# Substitutions in a minibinder against a bacterial dodecin domain-containing protein

The target is a bacterial dodecin domain-containing protein.

Target sequence: MPIARVTELSATSDQSFEDAINQGVSRATNTLRNVESAWIKDMNVMIENGNISAYKVNMAITFVLEEGEQPG

Starting minibinder sequence: SPIDFDRLRRRLNRFLRRSTLSRAVKRQARRLFRSTRRLYRFLRRDGVSDAITRRTIDEALRILVAFIRSSLAAQ

Computed backbone of the complex, before any changes:
Amino acid sequence: MPIARVTELSATSDQSFEDAINQGVSRATNTLRNVESAWIKDMNVMIENGNISAYKVNMAITFVLEEGEQPG
Amino acid sequence: SPIDFDRLRRRLNRFLRRSTLSRAVKRQARRLFRSTRRLYRFLRRDGVSDAITRRTIDEALRILVAFIRSSLAAQ
């Protein structure tokens, strides 16, 4: 029986929330095997001198562990 | 002009009540809405211009709508 695990990551972009989401999903798929879903937990910005300097998205990534695979 | 989050919340809740979305998906949609409202308050408190604030909130709302549309398509 496969085991699903959830891990959290955050991604930032100096362009937009959409770009931050794309970067986060890309990092998840490059790091984890069998990514099943990504859910956005929160959206924040970083502010510098009254301007937005970064868009940040916190994500929960669900992935499936194969037999004998280590989390991580 | 200020964004009327009370009206948006009522429209969202009415839509979700009428939809066939799962309870988990409805909770996530409401969570994203609250995150957007907190973001709006933060931007206004810190003196970000109305134009930048509007564009930023509009993007966050588009992400919420995309989540809902994607979740409906998956049923």
């Amino acid at each position: 029986m496969p085991i699903a695990r959830v891990t959290e990551l955050s991604a930032t972009s100096d362009q937009s929330f959409e770009d931050a989401i794309n970067q986060g999903v890309s990092r998840a798929t490059n790091t984890l095997r069998n990514v099943e879903s990504a859910w956005i937990k929160d959206m924040n910005v970083m502010i510098e001198n009254g301007n937005i300097s970064a868009y940040k998205v916190n994500m929960a990534i669900t992935f499936v562990l194969e037999e004998g695979e280590q989390p991580g | 002009s200020p964004i009327d989050f009370d009206r948006l919340r009522r429209r969202l809740n009415r839509f979700l009540r009428r939809s066939t979305l799962s309870r988990a998906v409805k909770r996530q949609a409401r969570r994203l809405f609250r995150s957007t409202r907190r973001l709006y308050r933060f931007l206004r408190r810190d003196g970000v211009s109305d134009a930048i604030t509007r564009r930023t909130i509009d993007e966050a709302l588009r992400i919420l709508v995309a989540f809902i549309r994607s979740s409906l398509a998956a049923q």

All structures and changes in binding described here are computational predictions, and only experiments could confirm them.

## T36I

The substitution T36I, in helix 2 of the binder, increases predicted affinity. Threonine only grazes Met43 on a target strand, whereas the larger, nonpolar isoleucine rests against it. Binder Leu32 also gains contact with Met43, while binder Ser35 loses its hydrogen bond to that residue's backbone. Better burial of the methionine probably outweighs the lost bond, and this mutant becomes the parent sequence.

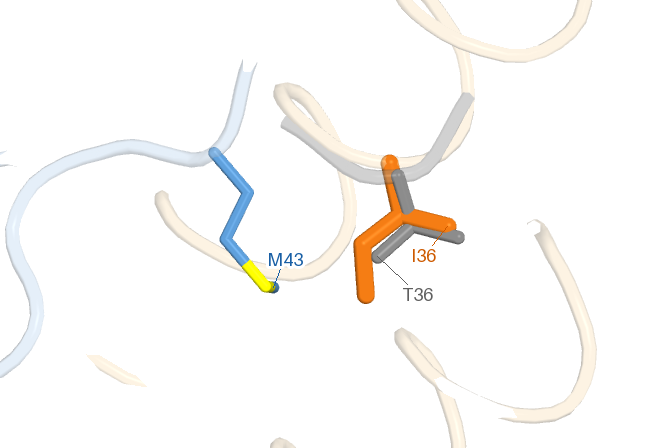
T36I beside target Met43, with the old side chain in gray, the new one in orange and the target in blue. Here and below, any dashes link polar atoms that lie close in one sampled model; the text follows the consensus of the predictions, so the two can differ.

## I52K

Computed binding goes down with I52K in helix 3. The binder's isoleucine lies against a target residue that is also numbered Ile52, but the mutant docks differently, with its lysine against target Trp39. A charged side chain seems poorly suited to the original hydrophobic contact, and the parent sequence keeps isoleucine.

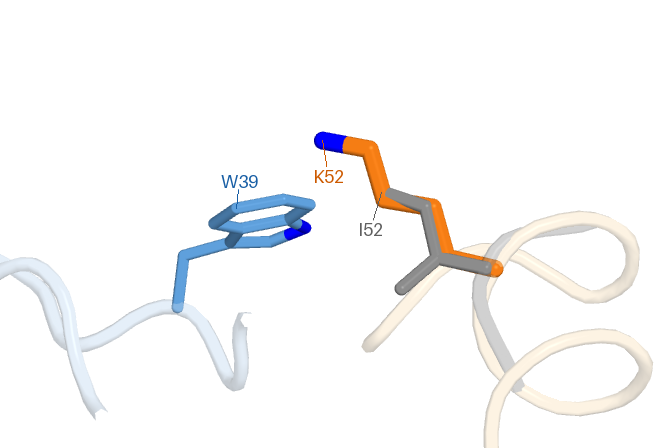
I52K and target Trp39, with the parent binder superimposed on the new binding arrangement.

## A60L

With A60L, also in helix 3, predicted affinity decreases. Alanine contacts target Met43, and leucine reaches both Met43 and target Phe17, but binder Ile63 loses its own contact with the methionine. The larger side chain may crowd a hydrophobic cluster that is already well filled, so an added contact need not be a net gain. Alanine is retained.

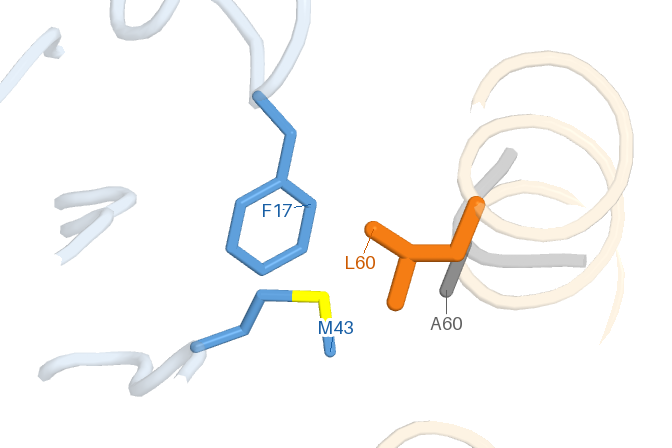
A60L with target Phe17 and Met43.

## E59R

Reversing a charge in helix 3 through E59R makes computed binding go down. In the parent sequence, Glu59 lies against target Ser16 and Phe17 and hydrogen-bonds to the backbone of Phe17 and Glu18, where a target helix begins. Helix starts expose amide groups that a carboxylate can satisfy and an arginine side chain cannot. This may explain the loss, although the mutant cannot be placed reliably on the target. It is set aside.

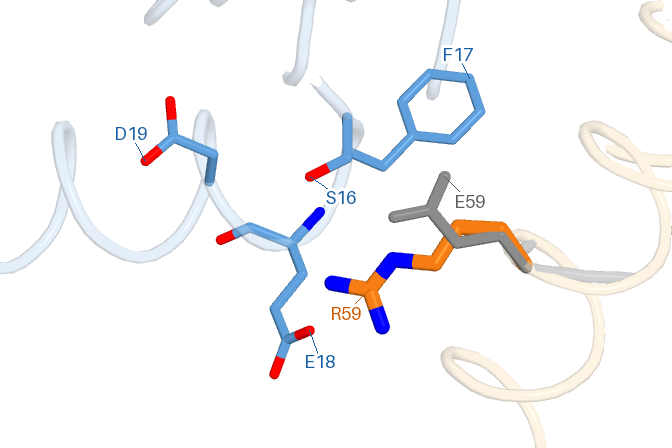
E59R superimposed on the parent complex, near target Ser16, Phe17, Glu18 and Asp19.

## D46E, T56D and E59D

Predicted affinity decreases when D46E in helix 2 is combined with T56D and E59D in helix 3. The binder shifts, and position 46 leaves target Ile47 without finding a steady partner. Position 56 moves from target Phe17 and Ile52 to Ile40, while position 59 trades its backbone hydrogen bonds for a glancing contact with target Met43. The Ile52 residues of the two chains also separate. A new charge facing hydrophobic residues and a shorter acid at position 59 could both contribute, but their effects cannot be separated. None of the three is kept.

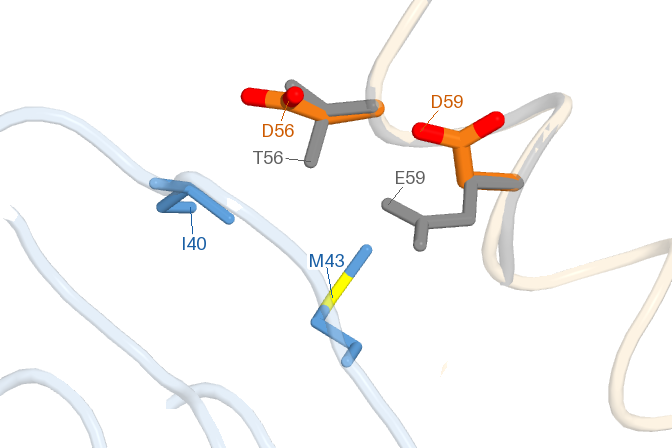
T56D and E59D with target Ile40 and Met43, the parent binder being superimposed on the shifted arrangement.

## Q28T, I52T and E59T

Introducing Q28T in helix 2 together with I52T and E59T in helix 3 decreases predicted affinity sharply. In the parent sequence, Gln28 contacts target Trp39 and bonds to the backbone of target Ile40, Ile52 meets its target namesake, and Glu59 engages the start of the target helix. Threonine may be too small for these roles, but no dependable model of the mutant complex emerges to show which loss matters. The parent sequence is unchanged.

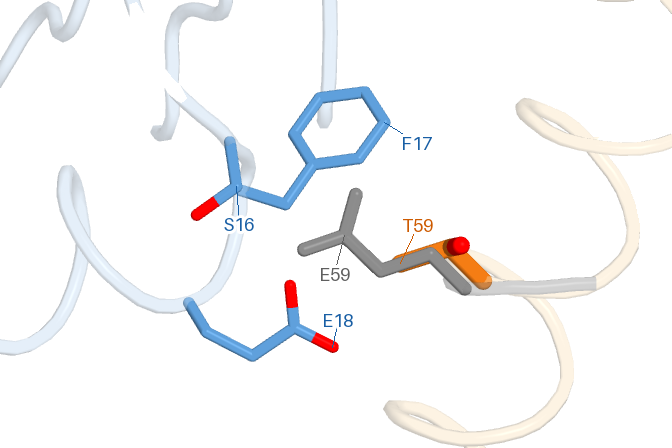
E59T with target Ser16, Phe17 and Glu18.

## S35L, F42L and A60Y

Computed binding goes down steeply for the mutant carrying S35L and F42L in helix 2 and A60Y in helix 3, and its position on the target is uncertain. Leucine cannot reproduce the side-chain hydrogen bond from binder Ser35 to target Asp42. The mutant also gives up the ring that covers target Val45 and Ile47, and puts a bulky one where alanine meets target Met43. Crowding at position 60 would agree with A60L, though any of the three could contribute. All are discarded.

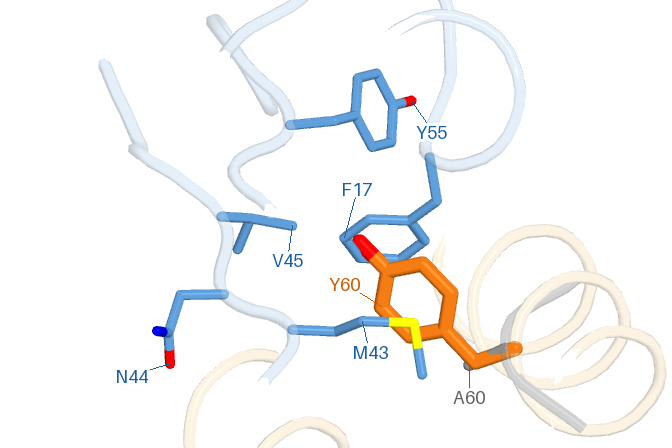
A60Y superimposed on the parent complex, among target Phe17, Met43, Asn44, Val45 and Tyr55.

## L32D

L32D, in helix 2, decreases predicted affinity. Leucine sits against target Ile40 and Met43, while aspartate retains only a marginal contact with Ile40. The shorter, charged side chain presumably covers less of this nonpolar surface and is costly to remove from water. Leucine stays.

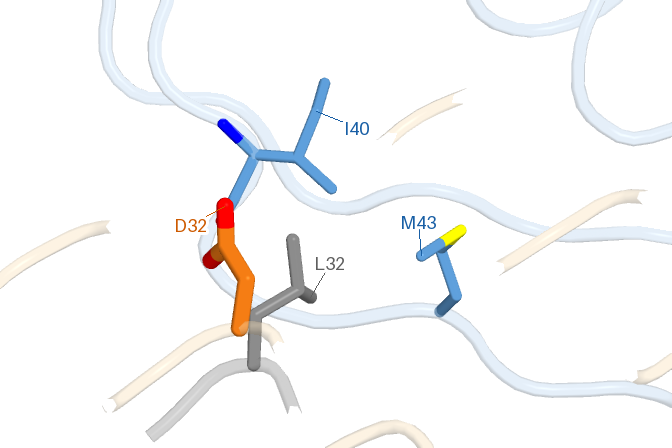
L32D with target Ile40 and Met43.

## D46Y

When D46Y is made at the end of helix 2, computed binding goes down. Aspartate lies against target Ile47, but tyrosine loses that contact and merely brushes Gly50 in a target loop. The ring apparently finds no surface to compensate, and the substitution is not adopted.

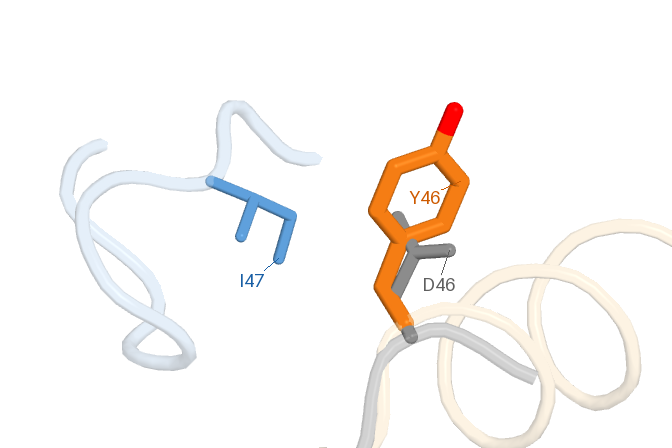
D46Y with target Ile47.

## Q28I, F42Y and D50A

Together, Q28I and F42Y in helix 2 and D50A in helix 3 increase predicted affinity greatly. Binder Ile28 keeps the contact with target Trp39 but gives up glutamine's hydrogen bond to the target Ile40 backbone. Tyrosine covers target Val45 and Ile47 as phenylalanine does, and position 50 has no stable target contact in either form. Elsewhere, binder Ser35 regains its bond to the target Met43 backbone, and Val48 in the binder's loop comes against target Ile47.

Isoleucine may suit the tryptophan ring, and alanine may stabilize its own helix, but no single substitution can be credited. All three enter the parent sequence.

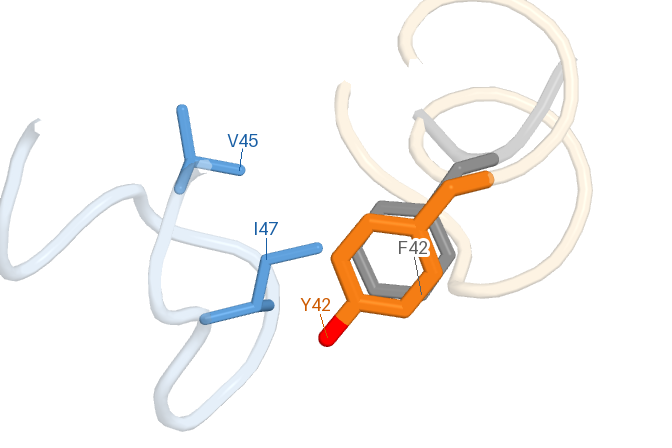
F42Y with target Val45 and Ile47.

## Y42K

Computed binding goes up when the new tyrosine in helix 2 is replaced through Y42K. The ring lies against target Val45 and Ile47, whereas lysine keeps the Ile47 contact and forms hydrogen bonds to target Asn44 and the Val45 backbone. Lysine seems to suit this strand because its hydrocarbon stem can cover nonpolar surface while its amino group reaches polar atoms. This mutant becomes the parent sequence.

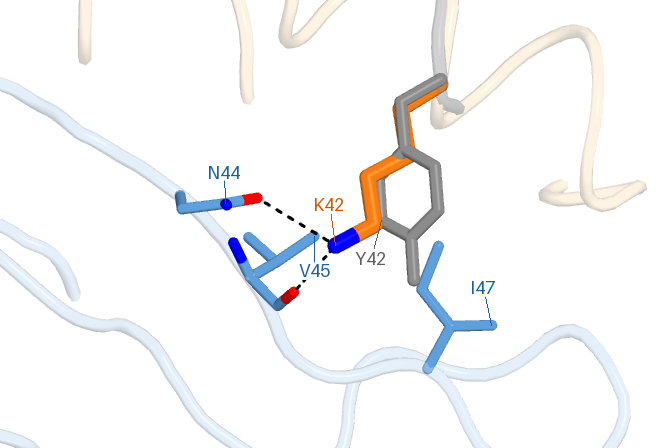
Y42K with target Asn44, Val45 and Ile47.

## E59N

Predicted affinity decreases with E59N in helix 3. Glutamate bonds to the backbone of target Phe17 and Glu18 and contacts Phe17, although it sits near the like charge of Glu18. Asparagine removes that repulsion and hydrogen-bonds to Glu18, but loses the backbone bonds and the Phe17 contact. Those interactions appear to be worth more than relief of the repulsion, and glutamate remains.

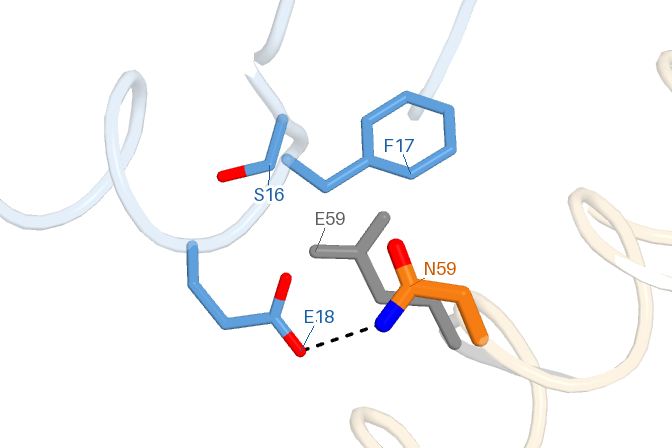
E59N with target Ser16, Phe17 and Glu18.

## S35Y

For S35Y in helix 2, computed binding goes down. Serine hydrogen-bonds to target Asp42 and the Met43 backbone. Tyrosine instead lies against target Lys41 and Asp42 without either bond, and the salt bridge from binder Arg38 to Asp42 is lost too. A large ring probably disrupts this compact polar network. Serine is kept.

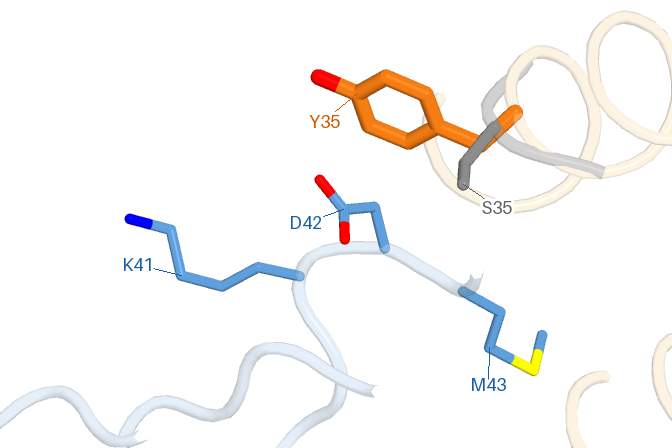
S35Y with target Lys41, Asp42 and Met43.

## R38Y, K42S and L43F

The helix 2 substitutions R38Y, K42S and L43F produce a large decrease in predicted affinity. No trustworthy complex is obtained, so interpretation rests on the parent sequence. Tyrosine cannot form arginine's salt bridge with target Asp42, serine is probably too short to bond with target Asn44 and Val45, and phenylalanine may fit less well than leucine against target Ile52. Their separate costs are unknown, and none is carried forward.

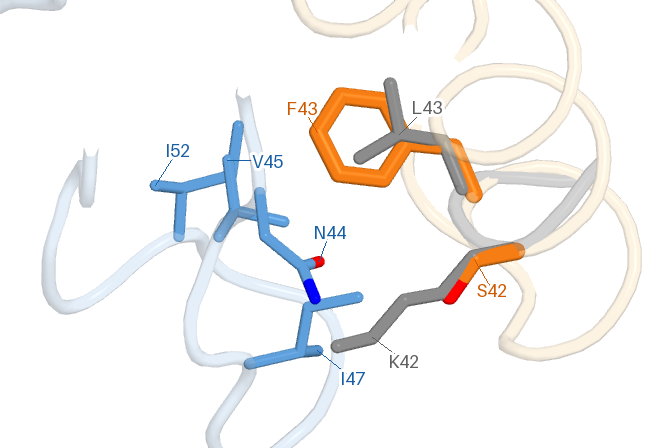
K42S and L43F superimposed on the parent complex, with target Asn44, Val45, Ile47 and Ile52.

## D46Y in the Lys42 background

Repeated in the current parent sequence, D46Y leaves computed binding essentially unchanged. This time tyrosine preserves aspartate's contact with target Ile47, which may explain why the earlier penalty is absent. The effect of a substitution can thus depend on the surrounding sequence. With no clear gain, aspartate stays.

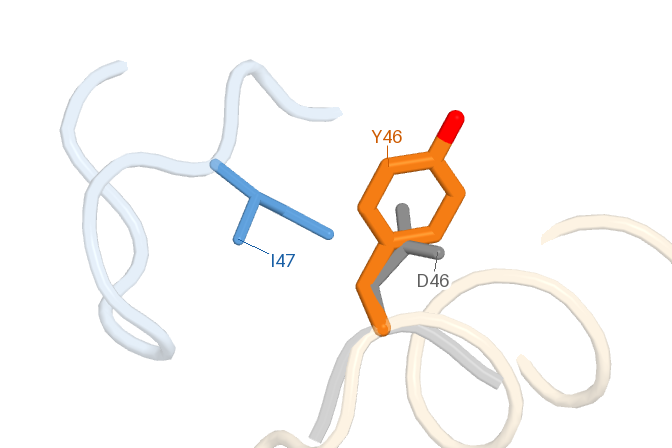
D46Y in the Lys42-containing binder, beside target Ile47.

## F67Y

Predicted affinity holds about steady with F67Y in helix 3. Phenylalanine only skims target Trp39, while tyrosine meets it more fully, and binder Arg31 gains contact with target Lys41. The contacts do not explain why these additions bring no benefit. The parent sequence retains phenylalanine.

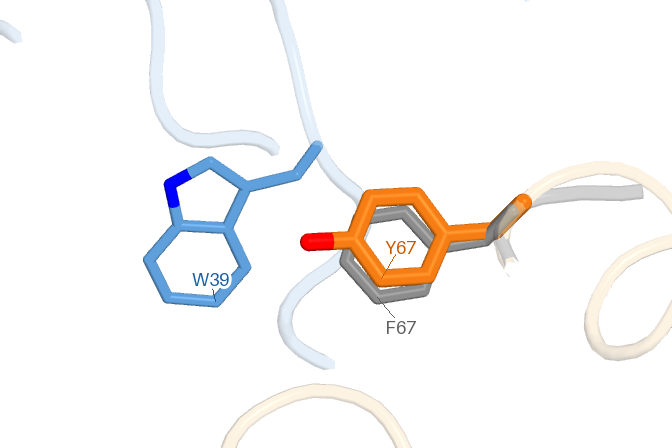
F67Y with target Trp39.

## I36W, L39Y and F67W

With I36W and L39Y in helix 2 and F67W in helix 3, computed binding goes down markedly. In the parent sequence, Ile36 meets target Met43, Leu39 fits against target Phe17, Asn44 and Val45, and Phe67 lies just within reach of target Trp39. Enlarging all three may overfill the interface, but the mutant's binding mode is unresolved and no one substitution can be blamed. It is set aside.

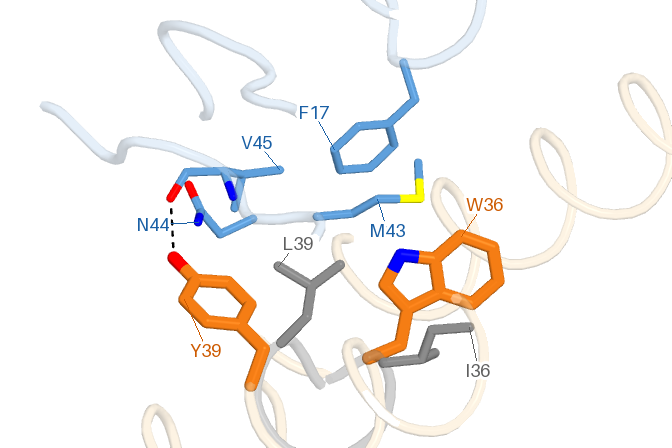
L39Y and I36W superimposed on the parent complex, with target Phe17, Met43, Asn44 and Val45.

## A60Y

On its own, A60Y in helix 3 decreases predicted affinity sharply. Alanine fits against target Met43, whereas the tyrosine mutant has no reliable placement. Together with the milder loss for leucine, this suggests that position 60 has little room to spare. A60Y could also suffice to explain the result of its earlier combination with S35L and F42L, without showing those two to be harmless. Alanine is retained.

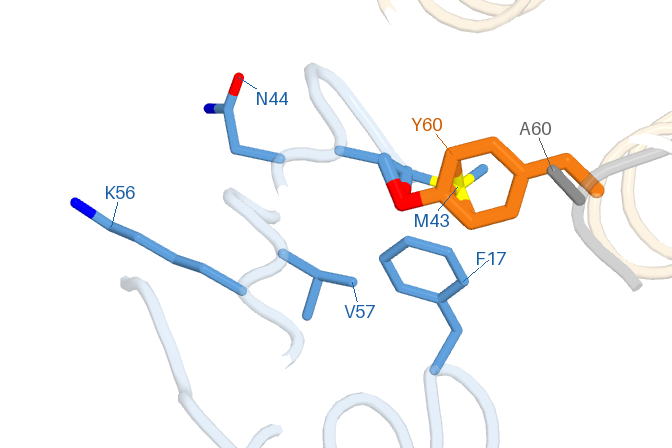
A60Y superimposed on the parent complex, with target Phe17, Met43, Asn44, Lys56 and Val57.

## The design with Q28I, T36I, F42K and D50A

The best design is the Y42K mutant, whose predicted affinity is far above that of the starting minibinder. It differs from the start by Q28I, T36I, F42K and D50A, and its interface is modelled with confidence.

Final sequence: SPIDFDRLRRRLNRFLRRSTLSRAVKRIARRLFRSIRRLYRKLRRDGVSAAITRRTIDEALRILVAFIRSSLAAQ

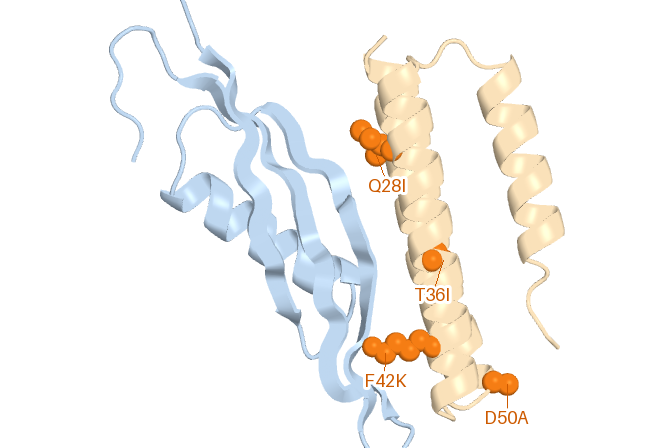
The final complex, with the target in pale blue, the binder in pale orange and the side chains that differ from the start as orange spheres.

The predictions favor a hydrophobic center of modestly sized side chains around target Phe17 and Met43, supplied by binder Leu32, Ile36, Leu39, Thr56 and Ile63, with a small alanine at position 60. On one flank, binder Leu43, Val48 and Ile52 cover the patch formed by target Ile47 and Ile52. On the other, binder Ile28 meets target Trp39, although its benefit is seen only in combination.

Among polar groups, the predictions favor those that engage the target's backbone and nearby polar side chains. Binder Ser35 and Arg38 hold target Asp42, with the serine also bonding to the Met43 backbone. Binder Lys42 reaches target Asn44 and the Val45 backbone, and binder Glu59 accepts hydrogen bonds at the start of the target helix.

They disfavor charges at the hydrophobic binder positions 32 and 52, bulky side chains at positions 35 and 60, and replacement of Glu59. Tyrosine at the peripheral positions 46 and 67 brings no computed gain in binding.